An isoleucine near the end of a helix stands out on this target, an anti-sigma factor antagonist from Sphaerisporangium. It sits at one edge of a leucine-rich patch rimmed by polar side chains, and a 63-residue helical minibinder is modelled across that surface.

Target sequence: MVYPARETGLEIQQRHVGACTVVEIAGELDMYAVPRLRATLDLALKARRPPCLVLDLGRAAFCDSLGLGLLVSTLNRVREAGGRLALVVGPGMISRLLAITNLDHHFETYATCEEAVAVVEAA

Starting binder: MESERIRKLKRLAKKYRNSPSFQIMFNAFLRGLKNNPEYAEFLFKMFEEFVKSFEKEEEKAKQ

The predicted pose of the binder on its target:
Amino acid sequence: MVYPARETGLEIQQRHVGACTVVEIAGELDMYAVPRLRATLDLALKARRPPCLVLDLGRAAFCDSLGLGLLVSTLNRVREAGGRLALVVGPGMISRLLAITNLDHHFETYATCEEAVAVVEAA
Amino acid sequence: MESERIRKLKRLAKKYRNSPSFQIMFNAFLRGLKNNPEYAEFLFKMFEEFVKSFEKEEEKAKQ
Repeated sequence: MVYPARETGLEIQQRHVGACTVVEIAGELDMYAVPRLRATLDLALKARRPPCLVLDLGRAAFCDSLGLGLLVSTLNRVREAGGRLALVVGPGMISRLLAITNLDHHFETYATCEEAVAVVEAA
Repeated sequence: MESERIRKLKRLAKKYRNSPSFQIMFNAFLRGLKNNPEYAEFLFKMFEEFVKSFEKEEEKAKQ
């Protein structure tokens, strides 16, 4: 089931693939998007313990410091709950942003959602 | 010339030493400055924006 979320240029879709919750983000991950995405992630983290979470940023065009902060806080929340977080990032701006900010060392990143789910479930 | 700007941010990192999110962002920022000095102003601006948002959220959490 795909949730349409075509409000204000940010699109958030959530679905379950096996034991994992996949949250797909399209558009810009900035100060206007962060409250909506945080609310979605709060629910996803409560839906399963330990959380198995895939954040699919393959269609995200941009991410600023507030978006990066949300990713880092989500990582810490997942780790505290004993779960696992993977990011889907394609070649492009998000991948480069993670490298320039040196945050890529903290995240398990994959090119496709299928790869991310397969690895997170196998653990 | 970047030393005063960094010194302020190091004091904030000590203030928020019990925040894993702040520590990850700060250490990534320092390593980004070392590894990507051509992006220094971009990195400063991004981290300073993060700090403003982080401090605002910390004040709410203490209420």

Every structure and binding outcome here is a computer prediction, not a measurement.

The isoleucine is target Ile100, and binder residues Asn36, Tyr39, Phe42 and Leu43 gather around it. The binder's second helix runs past target Val72 and Leu103, while its third crosses from Leu97 toward Ser65 and Leu66. Each round mutates the baseline, meaning the best design so far, and is judged against it.

The first round makes p.Ala28Ser in the second helix, where the alanine rests against target Leu103. The variant ranks higher and becomes the baseline. Serine keeps the same contact, so a small polar residue evidently fits here, but the contacts do not explain the gain.

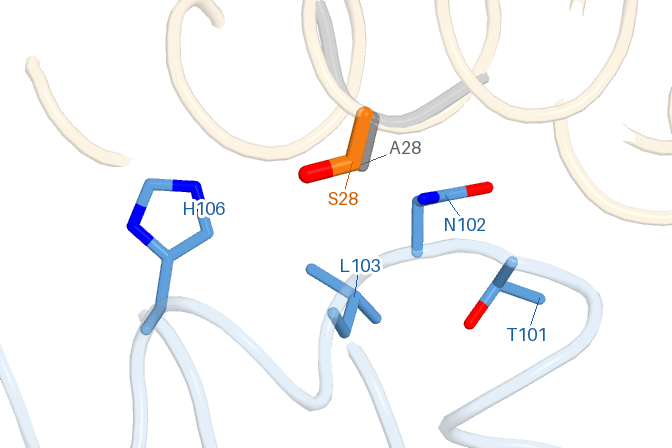
Binder p.Ala28Ser near Asn102 and Leu103, with the old side chain gray, the new one orange and target residues blue. Throughout, dashed lines are the polar contacts of just the one model drawn; some don't hold up in repeat predictions, and the text doesn't count them.

Earlier in that helix, p.Ser21Leu replaces a serine that touches target Ser73 and hydrogen-bonds to Asn76. The modelled interaction gets much weaker. Leucine lies against target Val72 instead, and that hydrophobic contact is probably a poor exchange for the polar pairing.

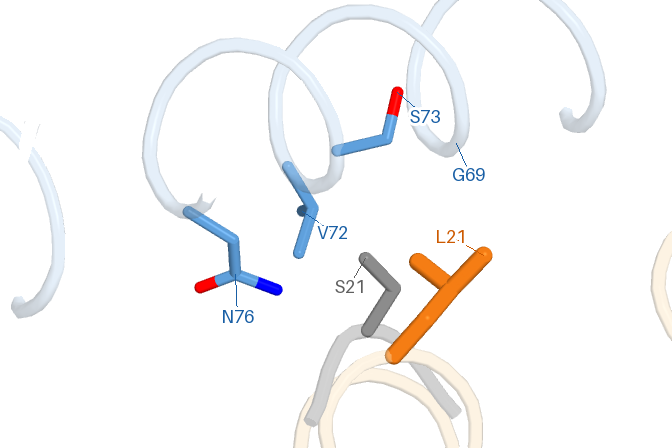
Binder p.Ser21Leu beside target Val72, Ser73 and Asn76.

Next, p.Tyr39Glu/p.Leu43Gln changes two neighbours of target Ile100. The loop tyrosine also hydrogen-bonds to target Arg96, and the third-helix leucine touches Thr101. The pair underperforms badly in silico. Both new residues retain only Ile100, binder Asn36 loses its bond to the Ile100 backbone, and binder Met25 leaves target Leu68 and Gly69. The disturbance seems to spread, though this round cannot apportion blame.

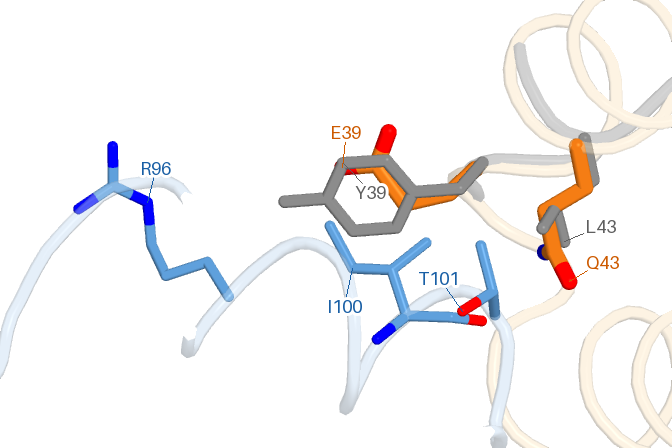
Binder p.Tyr39Glu/p.Leu43Gln with target Arg96, Ile100 and Thr101.

With p.Ser21Tyr, an aromatic ring replaces the serine facing target Ser73 and Asn76. This is a far poorer predicted binder. Tyrosine bonds to the target's Gly69 backbone and spreads over Gly69, Val72 and Ser73, but the Asn76 bond goes, and binder Met25, Phe50 and Ser53 lose target Leu68, Gly69 and Leu66, respectively. The ring probably makes room by displacing its neighbours.

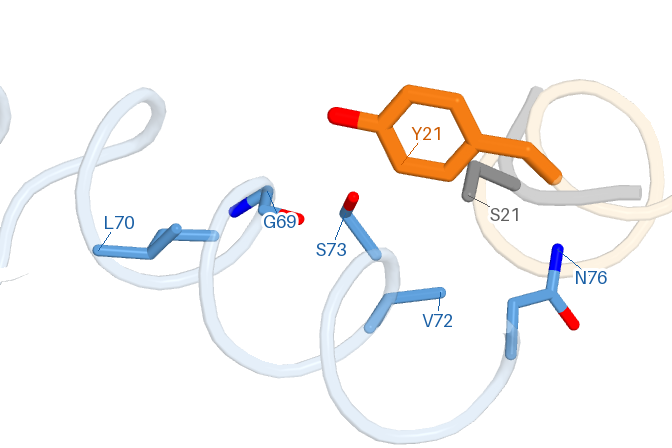
Binder p.Ser21Tyr near target Gly69, Val72, Ser73 and Asn76.

In p.Tyr39Trp/p.Phe42Asp, the tyrosine bonded to target Arg96 changes along with a third-helix phenylalanine covering Leu97 and Ile100. The design ranks lower. Tryptophan keeps Ile100 without the hydrogen bond, aspartate finds no lasting partner, and binder Met46 trades target Asp64 and Leu68 for Thr101. Uncovering hydrophobic surface is a plausible cost, although neither mutation is isolated.

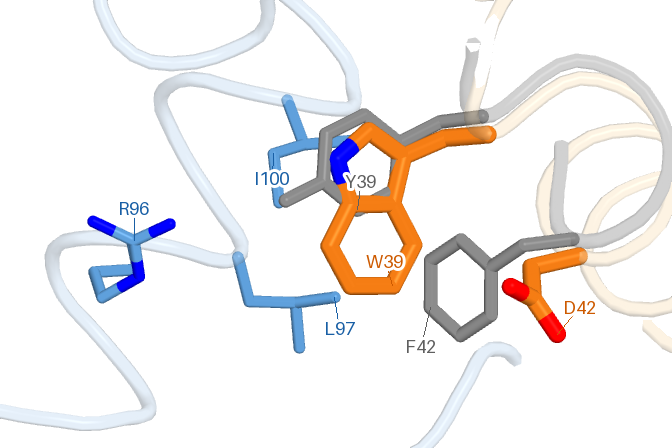
Binder p.Tyr39Trp/p.Phe42Asp with target Arg96, Leu97 and Ile100.

The mutation p.Met25Val shortens a second-helix side chain that spans target Leu68, Gly69, Val72 and Leu103. It is predicted to be very damaging. Valine reaches only Val72, which suggests that hydrophobicity alone is insufficient: a short, branched residue cannot stretch across the patch as flexible methionine does.

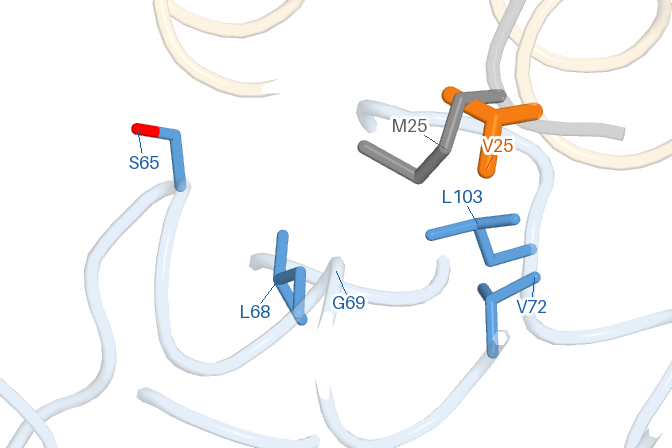
Binder p.Met25Val among target Leu68, Gly69, Val72 and Leu103.

Then p.Ser21Asp/p.Phe50Tyr alters the serine bonded to target Asn76 and a third-helix ring lying over target Gly69. The combination outperforms the baseline in silico, and both mutations are carried forward with Ser28. Aspartate hydrogen-bonds to both Ser73 and Asn76, while tyrosine preserves the Gly69 contact. A short carboxylate accepting bonds from a hydroxyl and an amide is an attractive explanation, but the tyrosine may contribute too.

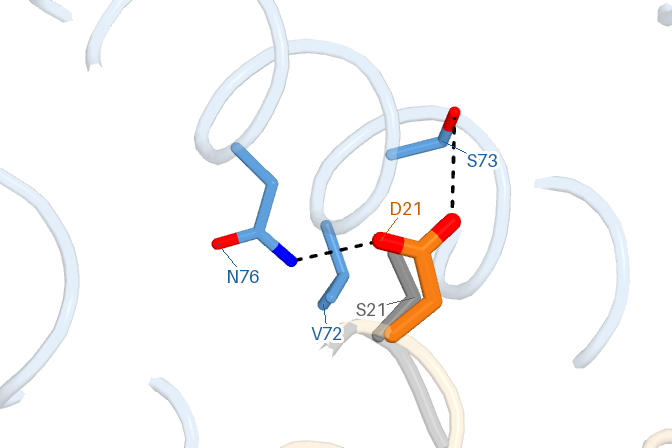
Binder p.Ser21Asp beside target Val72, Ser73 and Asn76.

Further along the second helix, p.Arg31Gln removes an arginine that leans on target Asn102 and His105 and hydrogen-bonds to the histidine. The ranking hardly moves, so arginine stays. Glutamine touches only Asn102, implying that the His105 bond is worth little, perhaps because water competes for it.

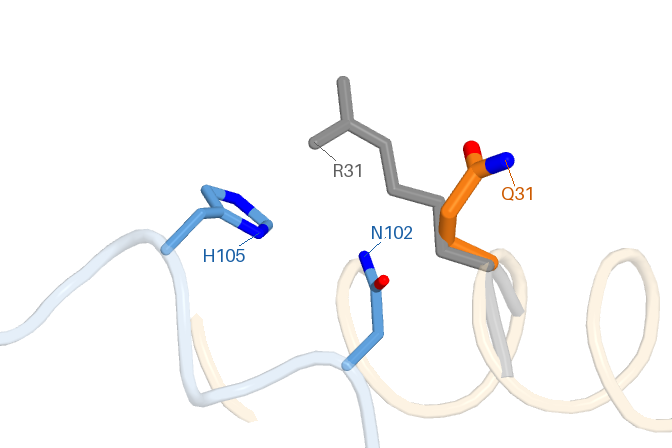
Binder p.Arg31Gln near target Asn102 and His105.

In the third helix, p.Met46Glu replaces a methionine that contacts target Asp64, Ser65, Leu68 and Leu97 and bonds to Ser65 through its own backbone. The modelled interaction gets weaker. Glutamate keeps that bond and adds others to the serine's side chain and backbone, but gives up Asp64 and both leucines. Extra hydrogen bonds apparently do not repay the lost hydrophobic packing.

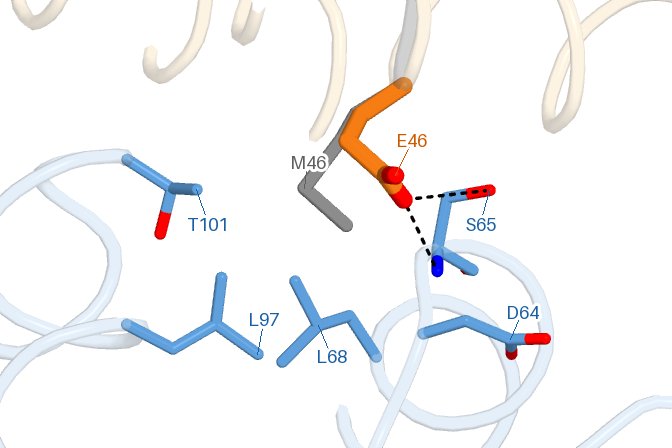
Binder p.Met46Glu among target Asp64, Ser65, Leu68 and Leu97.

The pair p.Arg31Gln/p.Tyr39Glu replaces the hydrogen-bond partners of target His105 and Arg96. It is predicted to be tolerated, with no gain, and the baseline stands. Both bonds vanish, but glutamine still meets Asn102, glutamate still meets Ile100, and binder Ser28 picks up Asn102. This turns suspicion toward p.Leu43Gln in the earlier pairing with p.Tyr39Glu, although the baseline has since changed.

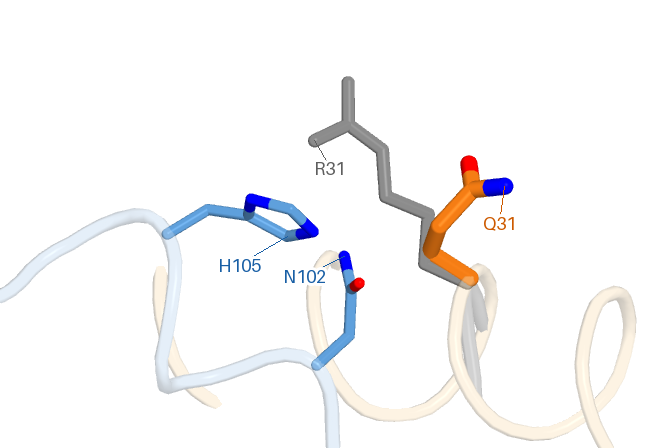
Binder p.Arg31Gln with target Asn102 and His105.

Near the start of the second helix, p.Pro20Asn changes a proline that only grazes target Asn76. The variant ranks level with the baseline and is not kept. Asparagine gains closer contact and a hydrogen bond with Asn76, which may merely replace bonds both amides would make with water.

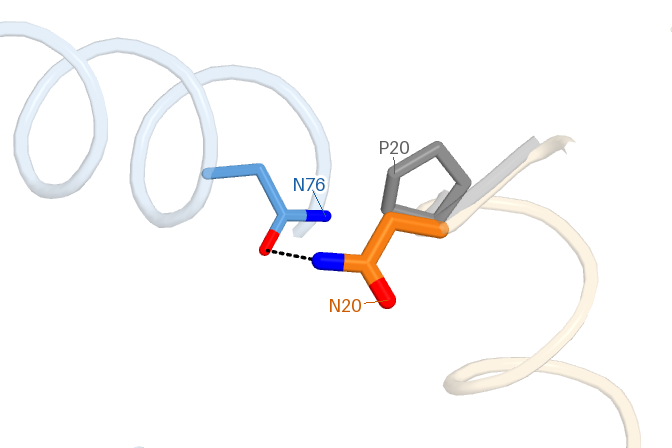
Binder p.Pro20Asn beside target Asn76.

With p.Arg31His, a compact ring replaces the arginine reaching target Asn102 and His105. Predicted binding is essentially unchanged, and the baseline is retained. Like glutamine, histidine holds only Asn102, so the arginine's length and charge both appear dispensable.

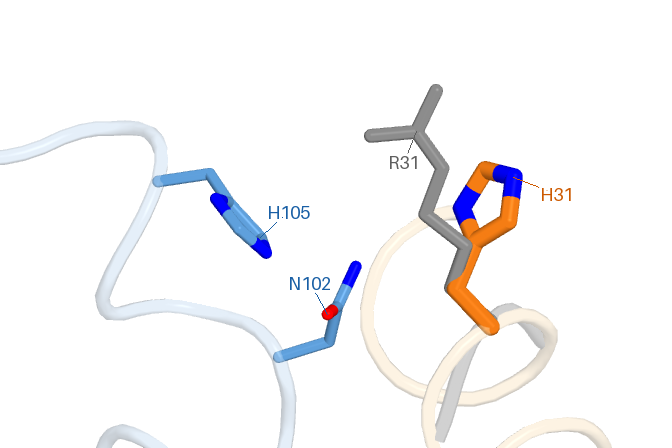
Binder p.Arg31His near target Asn102 and His105.

Next, p.Met25Asp/p.Met46Thr changes both methionines that converge on target Leu68. The design ranks far lower. No reliable bound arrangement emerges, so new contacts cannot be described. Short charged or polar residues would be expected to cover the leucine patch poorly, but their separate effects are unknown.

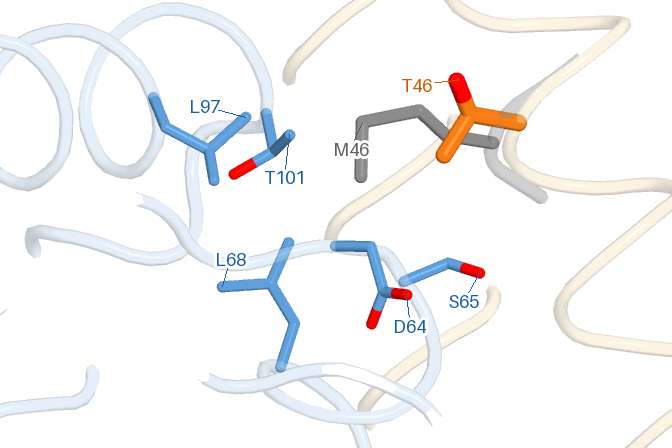
Binder p.Met46Thr, laid onto the earlier design's pose, near target Ser65, Leu68 and Leu97.

In p.Pro20Asn/p.Met46Glu, the proline skimming target Asn76 changes together with the methionine reaching Leu68 and Leu97. The result is a poorer predicted binder. Glutamate again bonds to Ser65 and abandons the leucines, while asparagine scarcely reaches Asn76 this time. Given the two single mutations, glutamate is the likely cause.

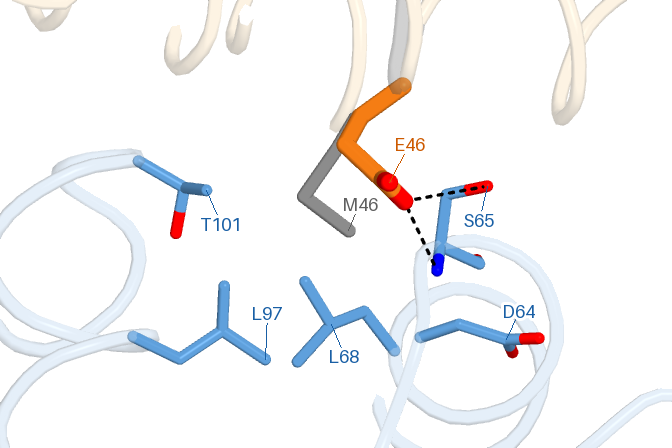
Binder p.Met46Glu with target Ser65, Leu68 and Leu97.

The round with p.Asp21Phe/p.Met46His puts rings in place of the aspartate bonded to target Ser73 and Asn76 and the methionine beside Ser65 and Leu68. It underperforms severely in silico. The binder's placement is too uncertain to read contacts from. Phenylalanine cannot make the aspartate's bonds, and histidine is more polar and less flexible than methionine, so either could be responsible.

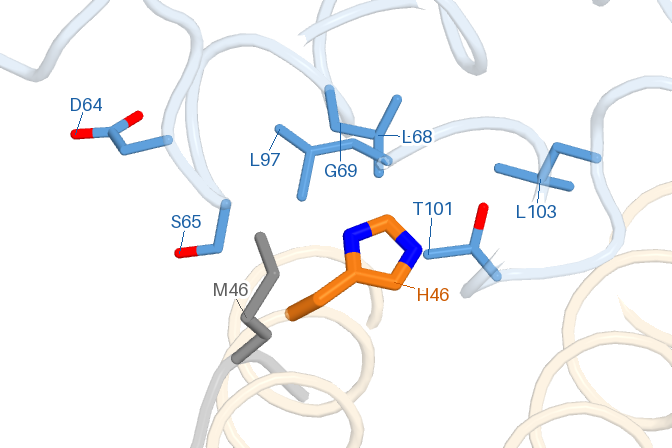
Binder p.Met46His among target Asp64, Ser65, Leu68 and Leu97.

Both sites in p.Pro20Ala/p.Gly32Ala lie in the second helix, where the proline brushes target Asn76 and the glycine backbone bonds to target Asn102. The modelled interaction holds steady, and neither mutation is adopted. Ala20 remains marginal, while Ala32 keeps the bond and adds contact with target Thr101 and Asn102. There seems to be room for a methyl group, without evident reward.

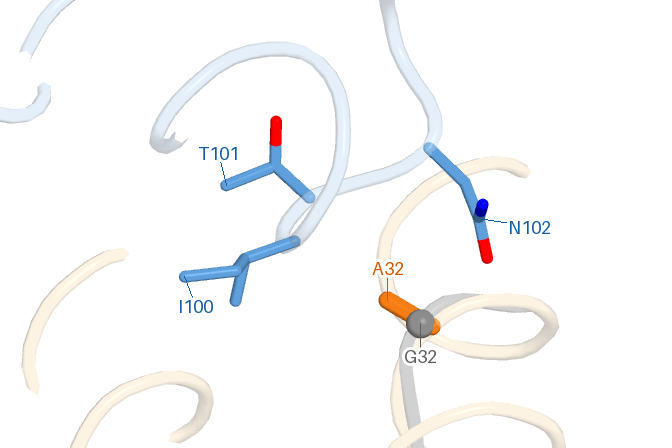
Binder p.Gly32Ala beside target Ile100, Thr101 and Asn102.

On its own, p.Tyr39Glu replaces the loop tyrosine that bonds to target Arg96 and rests on Ile100. It ranks about the same, leaving tyrosine in the baseline. Glutamate keeps the Ile100 contact but makes no bond to Arg96 despite their opposite charges. Neither the ring nor its hydrogen bond looks essential.

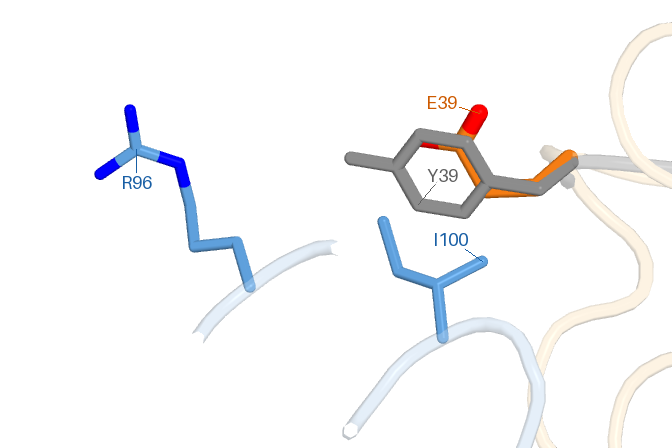
Binder p.Tyr39Glu near target Arg96 and Ile100.

Nearby, p.Leu43Arg swaps out the leucine seated against target Ile100 and Thr101. The change is predicted to be highly damaging. Arginine touches Ile100 and bonds to its backbone but loses Thr101. Binder Asn36 and Tyr39 lose their bonds to Ile100 and Arg96, although binder Ser28 gains contact with target Asn102 and a bond to its backbone. A long, charged side chain probably disrupts the close fit around the isoleucine.

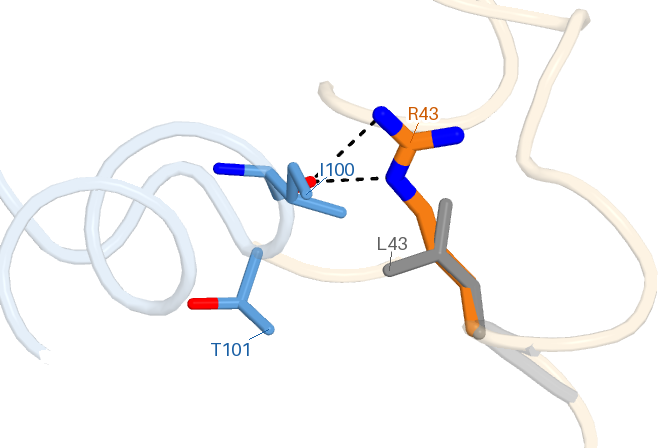
Binder p.Leu43Arg with target Ile100 and Thr101.

In p.Phe42Trp/p.Leu43Gln, adjacent residues that together cover target Leu97, Ile100 and Thr101 both change. The variant ranks lower. Tryptophan spans that whole set, while glutamine only bonds to the Ile100 backbone. Binder Met46 loses target Leu97, and binder Ser28 gains a bond to the target's Asn102 backbone. Losing the leucine is the likely cost, perhaps cushioned by the larger ring, but neither effect is isolated.

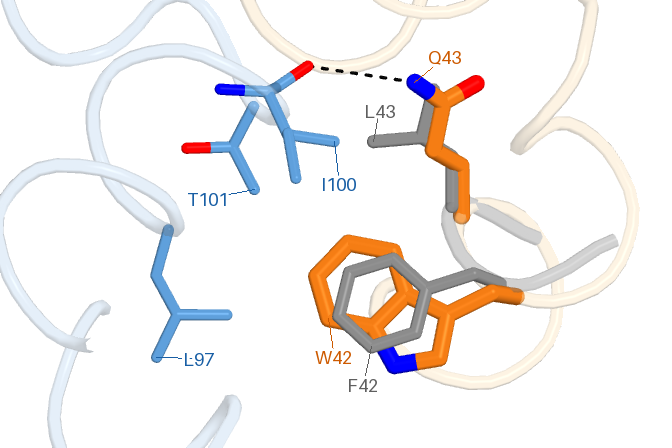
Binder p.Phe42Trp/p.Leu43Gln beside target Leu97, Ile100 and Thr101.

The best design overall carries p.Ser21Asp/p.Ala28Ser/p.Phe50Tyr. It ranks far higher than the starting binder, and its interface is predicted with confidence.

Final binder: MESERIRKLKRLAKKYRNSPDFQIMFNSFLRGLKNNPEYAEFLFKMFEEYVKSFEKEEEKAKQ

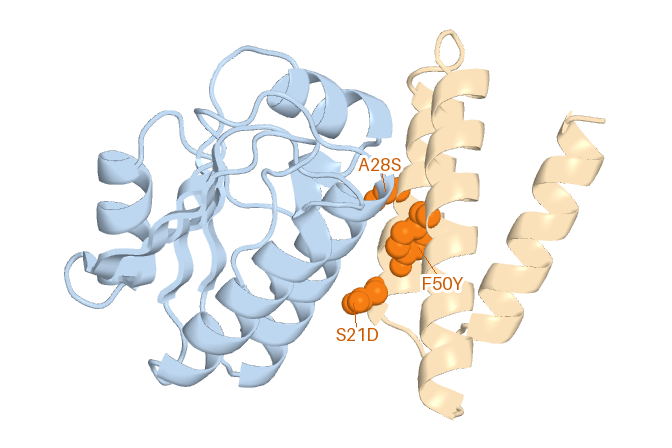
The final complex, with the target pale blue, the binder pale orange and the side chains of p.Ser21Asp/p.Ala28Ser/p.Phe50Tyr as orange spheres.

For this target, the predictions favor a binder with a hydrophobic centre and enough reach to cover the leucine patch. Long, flexible Met25 and Met46 converge on target Leu68 and extend to Val72, Leu103 and Leu97, while binder Phe42 and Leu43 supply nonpolar cover around target Ile100. Beside that centre, the preference is for a short hydrogen-bonding residue at binder position 21, facing target Ser73 and Asn76, and for serine over alanine at 28. Aspartate at 21 is favored in combination with tyrosine at 50, whose ring lies over target Gly69.

Binder positions 20, 31, 32 and 39 appear more forgiving, each accepting some change without a predicted gain. The predictions argue against bulky residues at 21, shortening Met25, and polar or charged replacements at 42, 43 or 46, though the evidence at 42 comes only from paired mutations. They also argue against giving up hydrophobic packing at 43 or 46 in return for a new hydrogen bond.